User: The target is the terminase small subunit from Frigoriglobus tundricola.

Target sequence: MALNSRQLRFIAAYLQGLREGTPCATTAYLSAGYRASRESAHASASRLLASEPVQQLVRPAAQAIEAARLQQVRGLEAMRDQIMEQYGSAPVHTE

Starting antibody Fv: VH: QVQLQESGAEVMKPGASVKISCKATGYTFTNDDIEWMKQRPGGGLEYIGEINPKNGETYYNEKFKGKATFTADTSSNTAYMQLSSLTSEDSAVYYCARDDITGRYWGQGTTLTVSS VL: DIELTQSPATLSVTPGDSVSLSCRASQSVGSNLHWYQQKSHEPPRLLIKYASTLASGIPSRFSGSGSGTDFTLSINSVETEDFGMYFCGQDYMGPITFGGGTKLEIK

This is the structural model for those sequences.
Amino acid sequence: MALNSRQLRFIAAYLQGLREGTPCATTAYLSAGYRASRESAHASASRLLASEPVQQLVRPAAQAIEAARLQQVRGLEAMRDQIMEQYGSAPVHTE
Amino acid sequence: QVQLQESGAEVMKPGASVKISCKATGYTFTNDDIEWMKQRPGGGLEYIGEINPKNGETYYNEKFKGKATFTADTSSNTAYMQLSSLTSEDSAVYYCARDDITGRYWGQGTTLTVSS
Amino acid sequence: DIELTQSPATLSVTPGDSVSLSCRASQSVGSNLHWYQQKSHEPPRLLIKYASTLASGIPSRFSGSGSGTDFTLSINSVETEDFGMYFCGQDYMGPITFGGGTKLEIK
């Protein structure tokens, strides 16, 4: 089943929040153009996020985002360790 | 290519009902909601509500509850808006629009004149 | 309902001038603010979607900026075909609402 335009906008907005570390289904729901107040949108956004057509796209994309984040952290840790090995092997006299 | 074709102008008497059609071509009708708008002469645009043609779900602006009723016929790719209990306040141009991912596309408008 | 207030109501300009039109929302609409052009006896035409994204087929002299509550439509070097009505619309929360419009007219 093809996703409609609002479902696609919802997914894009939710994943953007996930990339930024601030995912919010309610904000994604409203920004996708669903007619609701913020208060009434909470339950509907949660149901939309949990729906199978949406999860077929969100789940693998969320896994890819997390994998990329972990690889970036490991790369930064490796760079830190290289810097510490170069400088940490040089004695620093604090007297 | 015209993607939303509305029915022709209507002249109606107060108290009557009218049904305006919006025929979709050039895309998959069930992919996008059909929105309905009202524009009076010299006035701004007002949103009446919308219908999801895939499942029939509707949303009505509170200002138009009881005035407007939406339906959609997937066999003819046509959305309908019925306006009931017409008064002179209902004289306006009525637009249907689809909310596609690339933009909102509007029909050509249907002029409704309600005169006693 | 979110109220959109457009200013000025009328802009009188000579072709070649650059202008800015304002749209202010009564509460945040994020980036869900869209700009439309409407000429006499025509349906609205989408110019700018999501505050700043140029719609397909719209000349690059049009641009949009803003987020939240304060939005601007800019026209760099107005052409004769640009005269008409401009309005903003939001589809973030509640019913869709539109501003009252700005008329761009020849001086």
């Amino acid at each position: 089943m093809a996703l409609n335009s609002r479902q696609l906008r919802f997914i894009a907005a939710y994943l953007q929040g996930l990339r930024e570390g601030t995912p919010c289904a309610t904000t994604a729901y409203l920004s996708a153009g669903y007619r609701a107040s913020r208060e009434s949108a909470h339950a509907s956004a949660s149901r939309l996020l949990a729906s199978e057509p949406v999860q077929q796209l969100v789940r693998p994309a969320a896994q890819a985002i997390e994998a990329a984040r972990l690889q970036q952290v490991r790369g930064l840790e490796a760079m830190r360790d290289q810097i510490m090995e170069q400088y940490g092997s040089a004695p620093v006299h604090t007297e | 290519q015209v993607q939303l074709q509305e029915s022709g102008a209507e002249v109606m008497k107060p108290g009557a009902s009218v049904k305006i059609s919006c025929k979709a071509t050039g895309y998959t009708f069930t992919n996008d909601d059909i929105e309905w708008m009202k524009q009076r002469p010299g006035g701004g645009l007002e949103y009446i509500g919308e219908i999801n043609p895939k499942n029939g779900e509707t949303y009505y602006n509170e200002k138009f509850k009881g005035k407007a009723t939406f339906t959609a016929d997937t066999s003819s790719n046509t959305a309908y808006m019925q306006l009931s209990s017409l008064t002179s306040e209902d004289s306006a141009v009525y637009y249907c629009a689809r909310d596609d991912i690339t933009g909102r596309y509007w029909g050509q408008g249907t002029t409704l004149t309600v005169s006693s | 309902d979110i109220e959109l207030t457009q200013s000025p109501a009328t802009l009188s300009v000579t072709p070649g001038d650059s202008v800015s039109l304002s749209c202010r929302a009564s509460q945040s609409v994020g980036s869900n603010l869209h700009w439309y052009q409407q000429k006499s006896h025509e349906p609205p035409r989408l110019l700018i979607k999501y505050a700043s994204t140029l719609a397909s087929g719209i000349p690059s002299r049009f641009s949009g900026s803003g987020s939240g509550t304060d939005f601007t439509l800019s026209i760099n070097s107005v052409e004769t075909e640009d005269f008409g009505m401009y309005f903003c619309g939001q589809d973030y929360m509640g019913p869709i609402t539109f501003g009252g419009g700005t008329k761009l007219e020849i001086k």

All structures and binding effects here are computed predictions, not experimental measurements.

With each chain numbered sequentially, what does light-chain glycine 30 to leucine do?

Model: It is expected to help. Gly30, in CDR-L1, has no consistent contact with the target, whereas leucine just reaches target Thr27 and Ser31. A little extra surface coverage may be the benefit, though such faint contacts explain little, and heavy-chain Glu50 loses its salt bridge to target Arg35. This mutant becomes the reference.

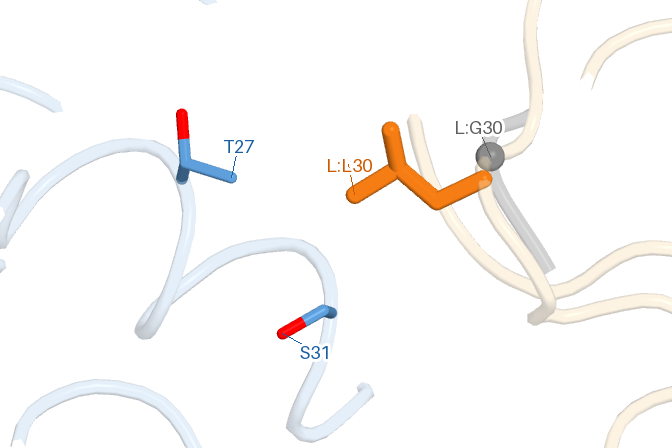
Light-chain glycine 30 to leucine, with the old residue gray, the new one orange, and target Thr27 and Ser31 blue. Throughout, dashed lines are the polar contacts of just the one model drawn; some don't hold up in repeat predictions, and the text doesn't count them.

User: What about light-chain glycine 94 to aspartate?

Model: The calculation strongly disfavors it, so the reference stands. In CDR-L3, Gly94 hydrogen bonds through its backbone to target Arg35 and to the backbone of target Ala36. The mutant cannot be placed reliably on the target, leaving its contacts unknown. Such a close backbone approach probably leaves little room for a charged side chain, or requires a loop shape that glycine adopts more easily.

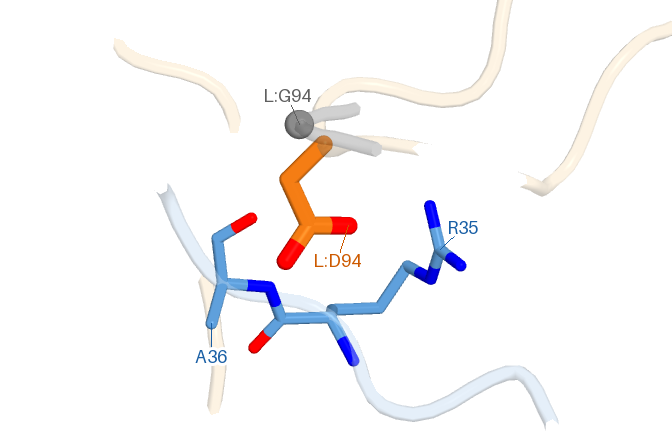
Light-chain glycine 94 to aspartate, overlaid on the reference pose beside target Arg35 and Ala36.

User: How does heavy-chain aspartate 100 to valine fare?

Model: It ranks far lower, and Asp100 stays. Either residue at this CDR-H3 position makes a backbone hydrogen bond to target Arg9. Elsewhere, light-chain Gly94 loses its bond to target Arg35, while heavy-chain Glu50 regains a salt bridge to that arginine and light-chain Tyr92 settles against target Thr27. These mixed changes do not explain so large a drop. Removing a negative charge near target arginines may contribute.

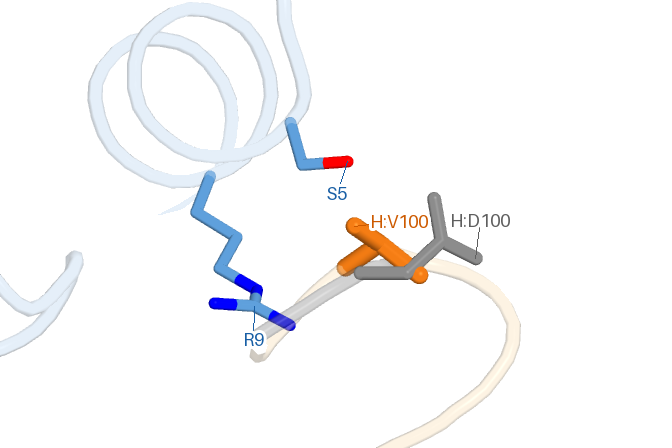
Heavy-chain aspartate 100 to valine, with target Ser5 and Arg9.

User: And heavy-chain aspartate 33 to tyrosine?

Model: This substitution is predicted to stabilize the complex and joins the reference. Asp33, in CDR-H1, lies against target Arg6 and forms a salt bridge with it; tyrosine keeps only the packing. Heavy-chain Asp99 picks up a salt bridge to Arg6, while heavy-chain Asn31 and Lys54 gain hydrogen bonds to the backbones of target Ser5 and Ala2, respectively. The ring plausibly gives the arginine a broad surface to rest on while neighboring acids balance its charge.

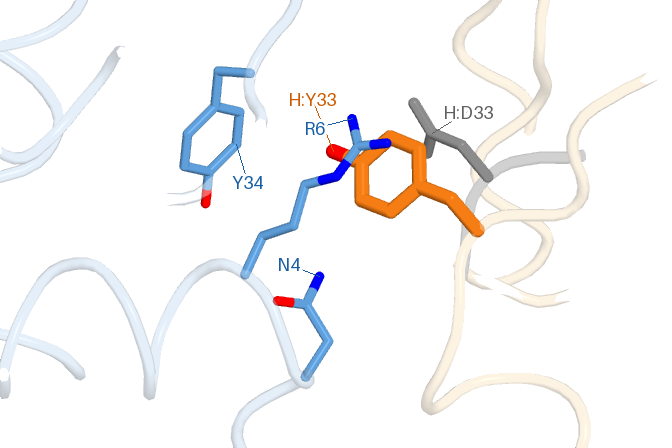
Heavy-chain aspartate 33 to tyrosine, near target Asn4, Arg6 and Tyr34.

User: What happens with light-chain tyrosine 92 to phenylalanine?

Model: It ranks about level with the reference, which keeps tyrosine. Both rings at this CDR-L3 position sit against target Leu30 and Ser31. Removing the hydroxyl costs the hydrogen bond to target Arg38, and heavy-chain Lys54 also loses its bond to target Ala2. The ring therefore seems to matter more than its hydroxyl.

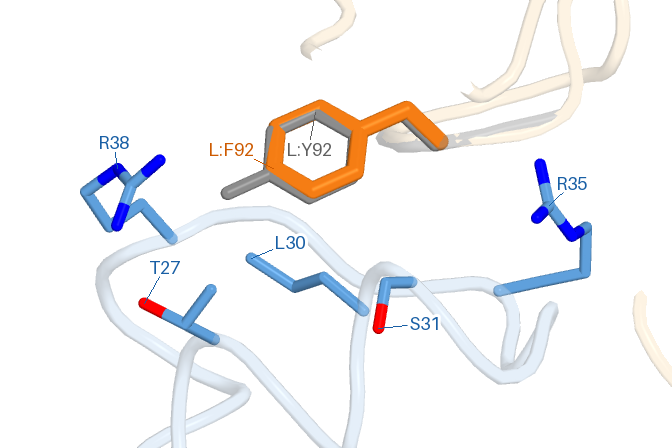
Light-chain tyrosine 92 to phenylalanine, with target residues including Leu30, Ser31 and Arg38.

User: What is predicted for light-chain isoleucine 96 to valine?

Model: It is expected neither to help nor to hurt, and is not carried forward. Ile96, in CDR-L3, rests against target Arg35. Valine is a carbon smaller but preserves that contact, which suggests the extra carbon adds little.

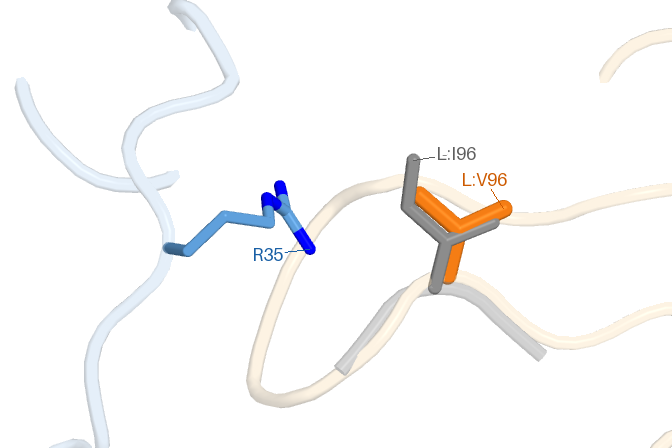
Light-chain isoleucine 96 to valine, beside target Arg35.

User: How about heavy-chain tyrosine 59 to tryptophan?

Model: The calculation has no real preference, so Tyr59 remains. This CDR-H2 residue lies along target Arg35, and tryptophan does the same without adding a contact. Either aromatic ring appears to offer the arginine enough surface.

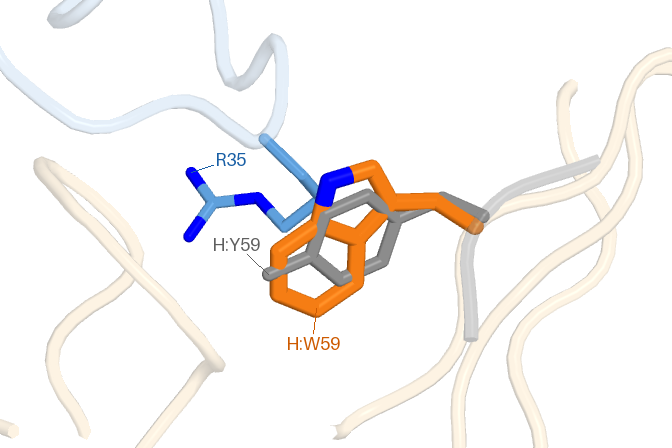
Heavy-chain tyrosine 59 to tryptophan, beside target Arg35.

User: What does heavy-chain lysine 54 to glutamine do?

Model: This mutant ranks higher and becomes the reference. Lys54, in CDR-H2, hydrogen bonds to the backbone of target Ala2. Glutamine keeps that bond and also bonds to target Asn4, although heavy-chain Ile101 loses its packing with target Arg9. An amide can both donate and accept hydrogen bonds, which may suit this polar stretch. Shedding a positive charge against an arginine-rich site could also help.

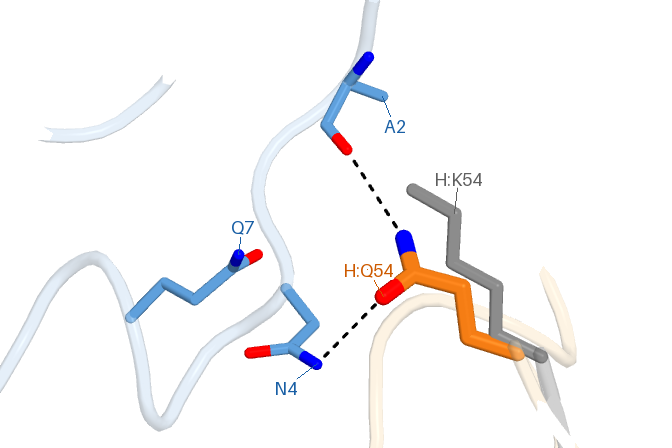
Heavy-chain lysine 54 to glutamine, with target Ala2, Asn4 and Gln7.

User: And light-chain asparagine 32 to glutamate?

Model: It is expected to hurt and is set aside. Asn32, in CDR-L1, touches target Ser31 and hydrogen bonds to its backbone. Glutamate keeps the contact but loses the bond, probably because a carboxylate lacks the amide's donor group. Hydrogen bonds to target Ser5 also shift from heavy-chain Asp100 and Ile101 to the backbones of heavy-chain Asn31 and Asp99. Target Arg35 gains a salt bridge with heavy-chain Glu50 but loses its bond to light-chain Gly94.

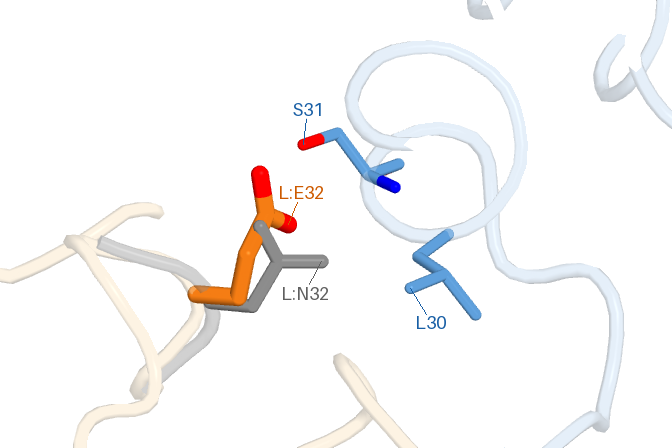
Light-chain asparagine 32 to glutamate, near target Leu30 and Ser31.

User: How does heavy-chain aspartate 99 to serine compare?

Model: It is predicted to destabilize the complex, so Asp99 stays. From CDR-H3, the aspartate forms salt bridges with target Arg6 and Arg9, whereas serine only grazes target Ser5 and Arg9. Heavy-chain Asp100 and Ile101 lose their hydrogen bonds to Ser5, as does light-chain Tyr50 to Arg9. The acid likely both balances the arginines and helps organize the surrounding contacts.

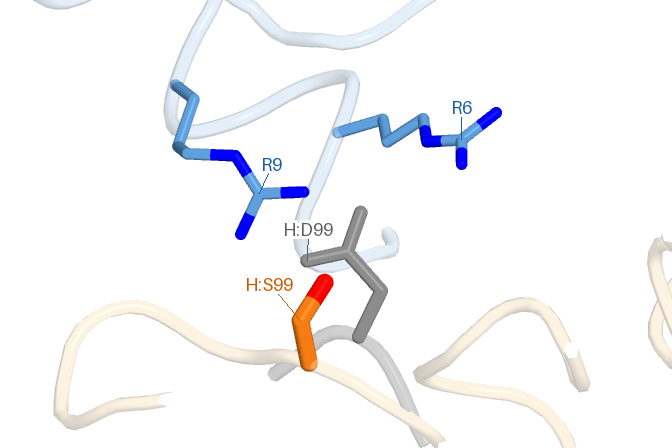
Heavy-chain aspartate 99 to serine, with target Arg6 and Arg9.

User: What about heavy-chain asparagine 52 to serine?

Model: The ranking hardly moves, and the reference is unchanged. Asn52, in CDR-H2, only brushes target Asn4, and serine has no lasting contact. Heavy-chain Ile101 regains packing with target Arg9, while heavy-chain Asp100 loses its bond to target Ser5. There seems to be little at position 52 to lose.

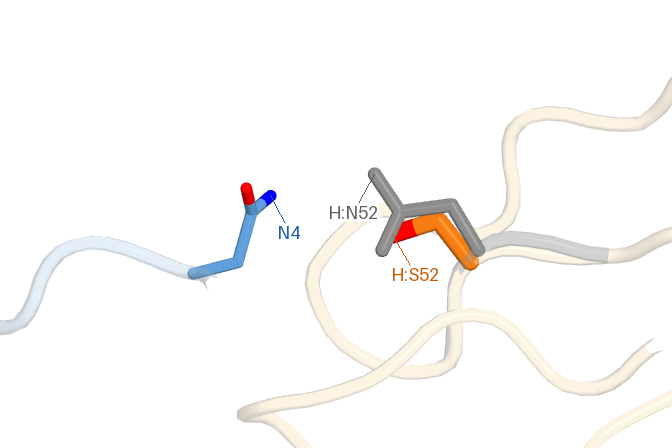
Heavy-chain asparagine 52 to serine, near target Asn4.

User: What happens with light-chain tyrosine 92 to histidine?

Model: Histidine is disfavored by the calculation and is not adopted. It still meets target Leu30, but gives up tyrosine's packing with target Ser31 and hydrogen bond to target Arg38. Since phenylalanine loses that bond without penalty, the likelier cause is that a smaller, more polar ring covers this patch of helix less well.

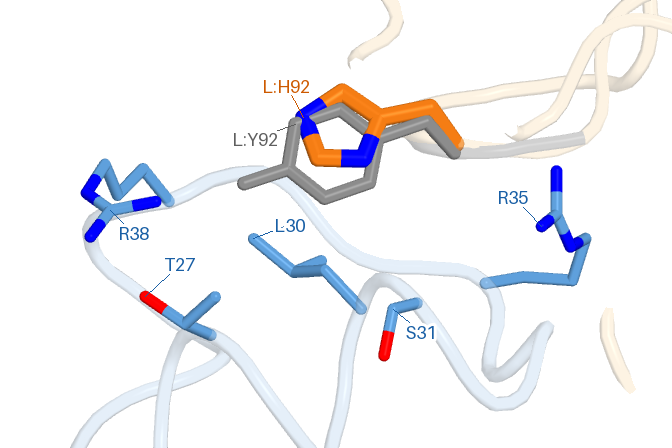
Light-chain tyrosine 92 to histidine, with target residues including Leu30, Ser31 and Arg38.

User: And light-chain methionine 93 to valine?

Model: Predicted stability is about the same, so methionine is retained. Met93, in CDR-L3, nestles against target Leu30 and Arg38. The shorter valine makes only glancing contacts with those residues and with target Arg35, Ala36 and Ser37, while heavy-chain Ile101 gains packing with target Arg9. Methionine's reach appears dispensable.

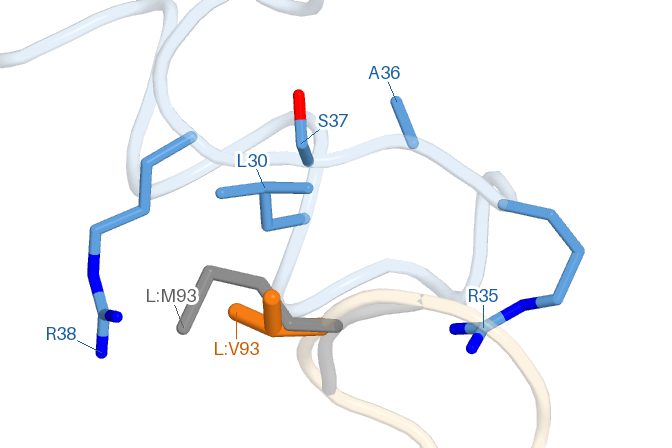
Light-chain methionine 93 to valine, with target Leu30 and Arg35 through Arg38.

User: How does heavy-chain aspartate 99 to glutamate fare?

Model: It ranks lower, and the reference keeps aspartate. Glutamate lies against target Arg9 and preserves that salt bridge, but no longer pairs with target Arg6. Heavy-chain Asp100 and Ile101 lose their bonds to target Ser5, just as in the serine mutant. Charge alone seems insufficient: aspartate's shorter length probably places the carboxylate where both arginines can reach it.

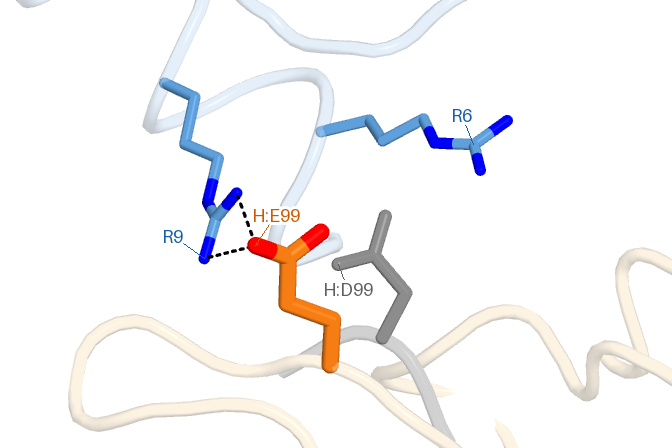
Heavy-chain aspartate 99 to glutamate, with target Arg6 and Arg9.

User: What is predicted for heavy-chain isoleucine 101 to asparagine?

Model: It is neither favored nor disfavored, and Ile101 stays. In CDR-H3, isoleucine contacts target Leu8 and makes a backbone hydrogen bond to target Ser5. Asparagine instead sits against target Ser5 and Arg9, hydrogen bonding to the latter. Heavy-chain Asn31 gains a backbone bond to Ser5, and heavy-chain Asp100 loses its own to Arg9. The gains and losses may roughly cancel.

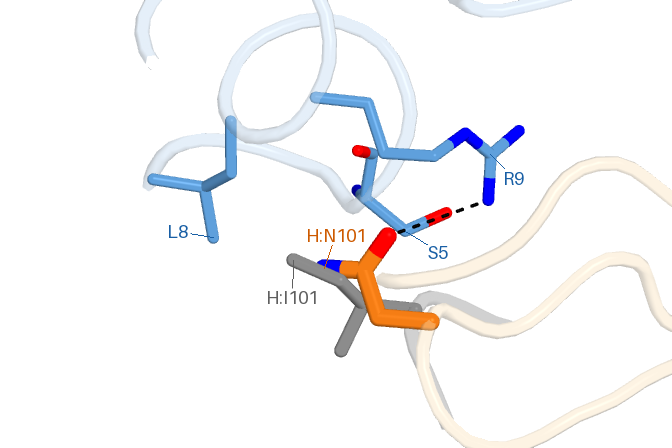
Heavy-chain isoleucine 101 to asparagine, with target Ser5, Leu8 and Arg9.

User: How about light-chain isoleucine 96 to alanine?

Model: This mutant ranks alongside the reference and does not replace it. Alanine scarcely reaches target Arg35, where isoleucine makes full contact. Together with the valine result, that suggests bulk here contributes little.

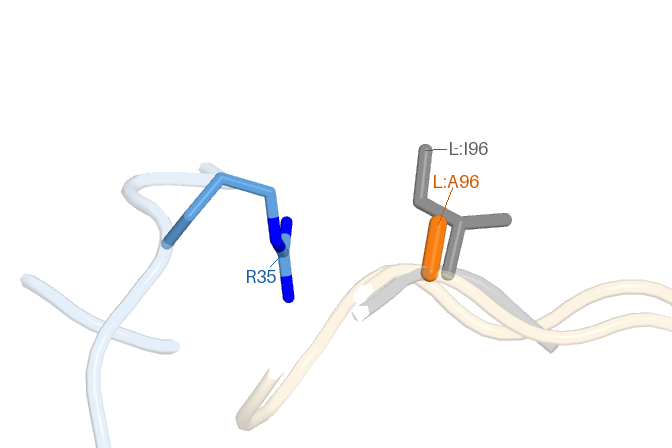
Light-chain isoleucine 96 to alanine, beside target Arg35.

User: What does light-chain tyrosine 50 to threonine do?

Model: It is expected to make little difference, so Tyr50 remains. This CDR-L2 tyrosine hydrogen bonds to target Arg9, while threonine has no persistent target contact. Heavy-chain Asn31 gains a backbone bond to target Ser5. The tyrosine may be expendable because Arg9 still has partners in CDR-H3.

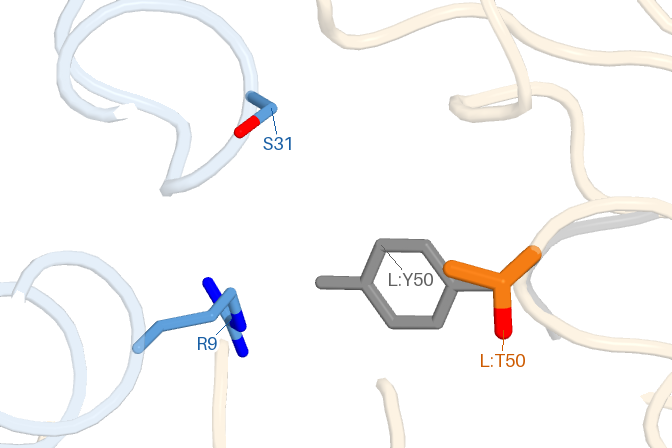
Light-chain tyrosine 50 to threonine, with target Arg9 and Ser31.

User: Which design ranks highest overall, and what does this target want from a binder?

Model: The best design combines light-chain glycine 30 to leucine, heavy-chain aspartate 33 to tyrosine and heavy-chain lysine 54 to glutamine. It ranks far higher than the start, and its interface is predicted with confidence.

Final sequence: VH: QVQLQESGAEVMKPGASVKISCKATGYTFTNDYIEWMKQRPGGGLEYIGEINPQNGETYYNEKFKGKATFTADTSSNTAYMQLSSLTSEDSAVYYCARDDITGRYWGQGTTLTVSS VL: DIELTQSPATLSVTPGDSVSLSCRASQSVLSNLHWYQQKSHEPPRLLIKYASTLASGIPSRFSGSGSGTDFTLSINSVETEDFGMYFCGQDYMGPITFGGGTKLEIK

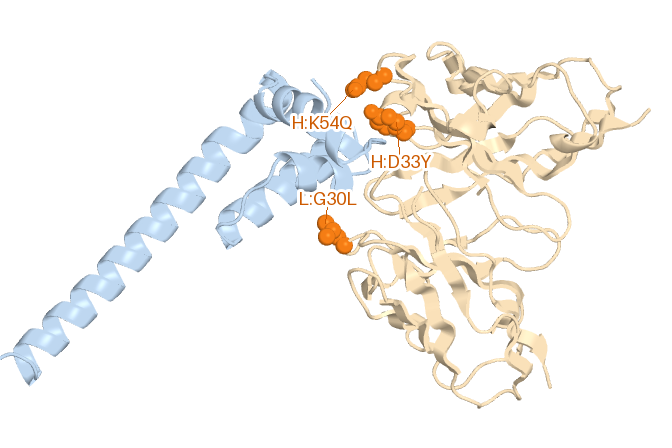
The final complex, with the target pale blue, the binder pale orange and the substituted side chains as orange spheres.

The predictions favor meeting the target's arginines with precisely placed acids and aromatic surfaces. On the heavy chain, that means aspartate at 99 for target Arg6 and Arg9, aspartate at 100 beside it, and tyrosine at 33 against Arg6. Heavy-chain Glu35 and Glu50 also pair with Arg6, though no mutant tests them. At heavy-chain position 54, a neutral amide is preferred to lysine for target Ala2 and Asn4.

On the light chain, the predictions favor glycine at 94 against the target loop at Arg35 and Ala36, asparagine at 32 for the backbone of target Ser31, tyrosine or phenylalanine at 92 over target Leu30 and Ser31, and leucine at 30 on the edge.

Heavy-chain positions 52, 59 and 101 and light-chain positions 50, 93 and 96 tolerate the individual substitutions examined. The changes to avoid, by these predictions, are above all aspartate at light-chain 94 and valine at heavy-chain 100, followed by serine or glutamate at heavy-chain 99, glutamate at light-chain 32 and histidine at light-chain 92.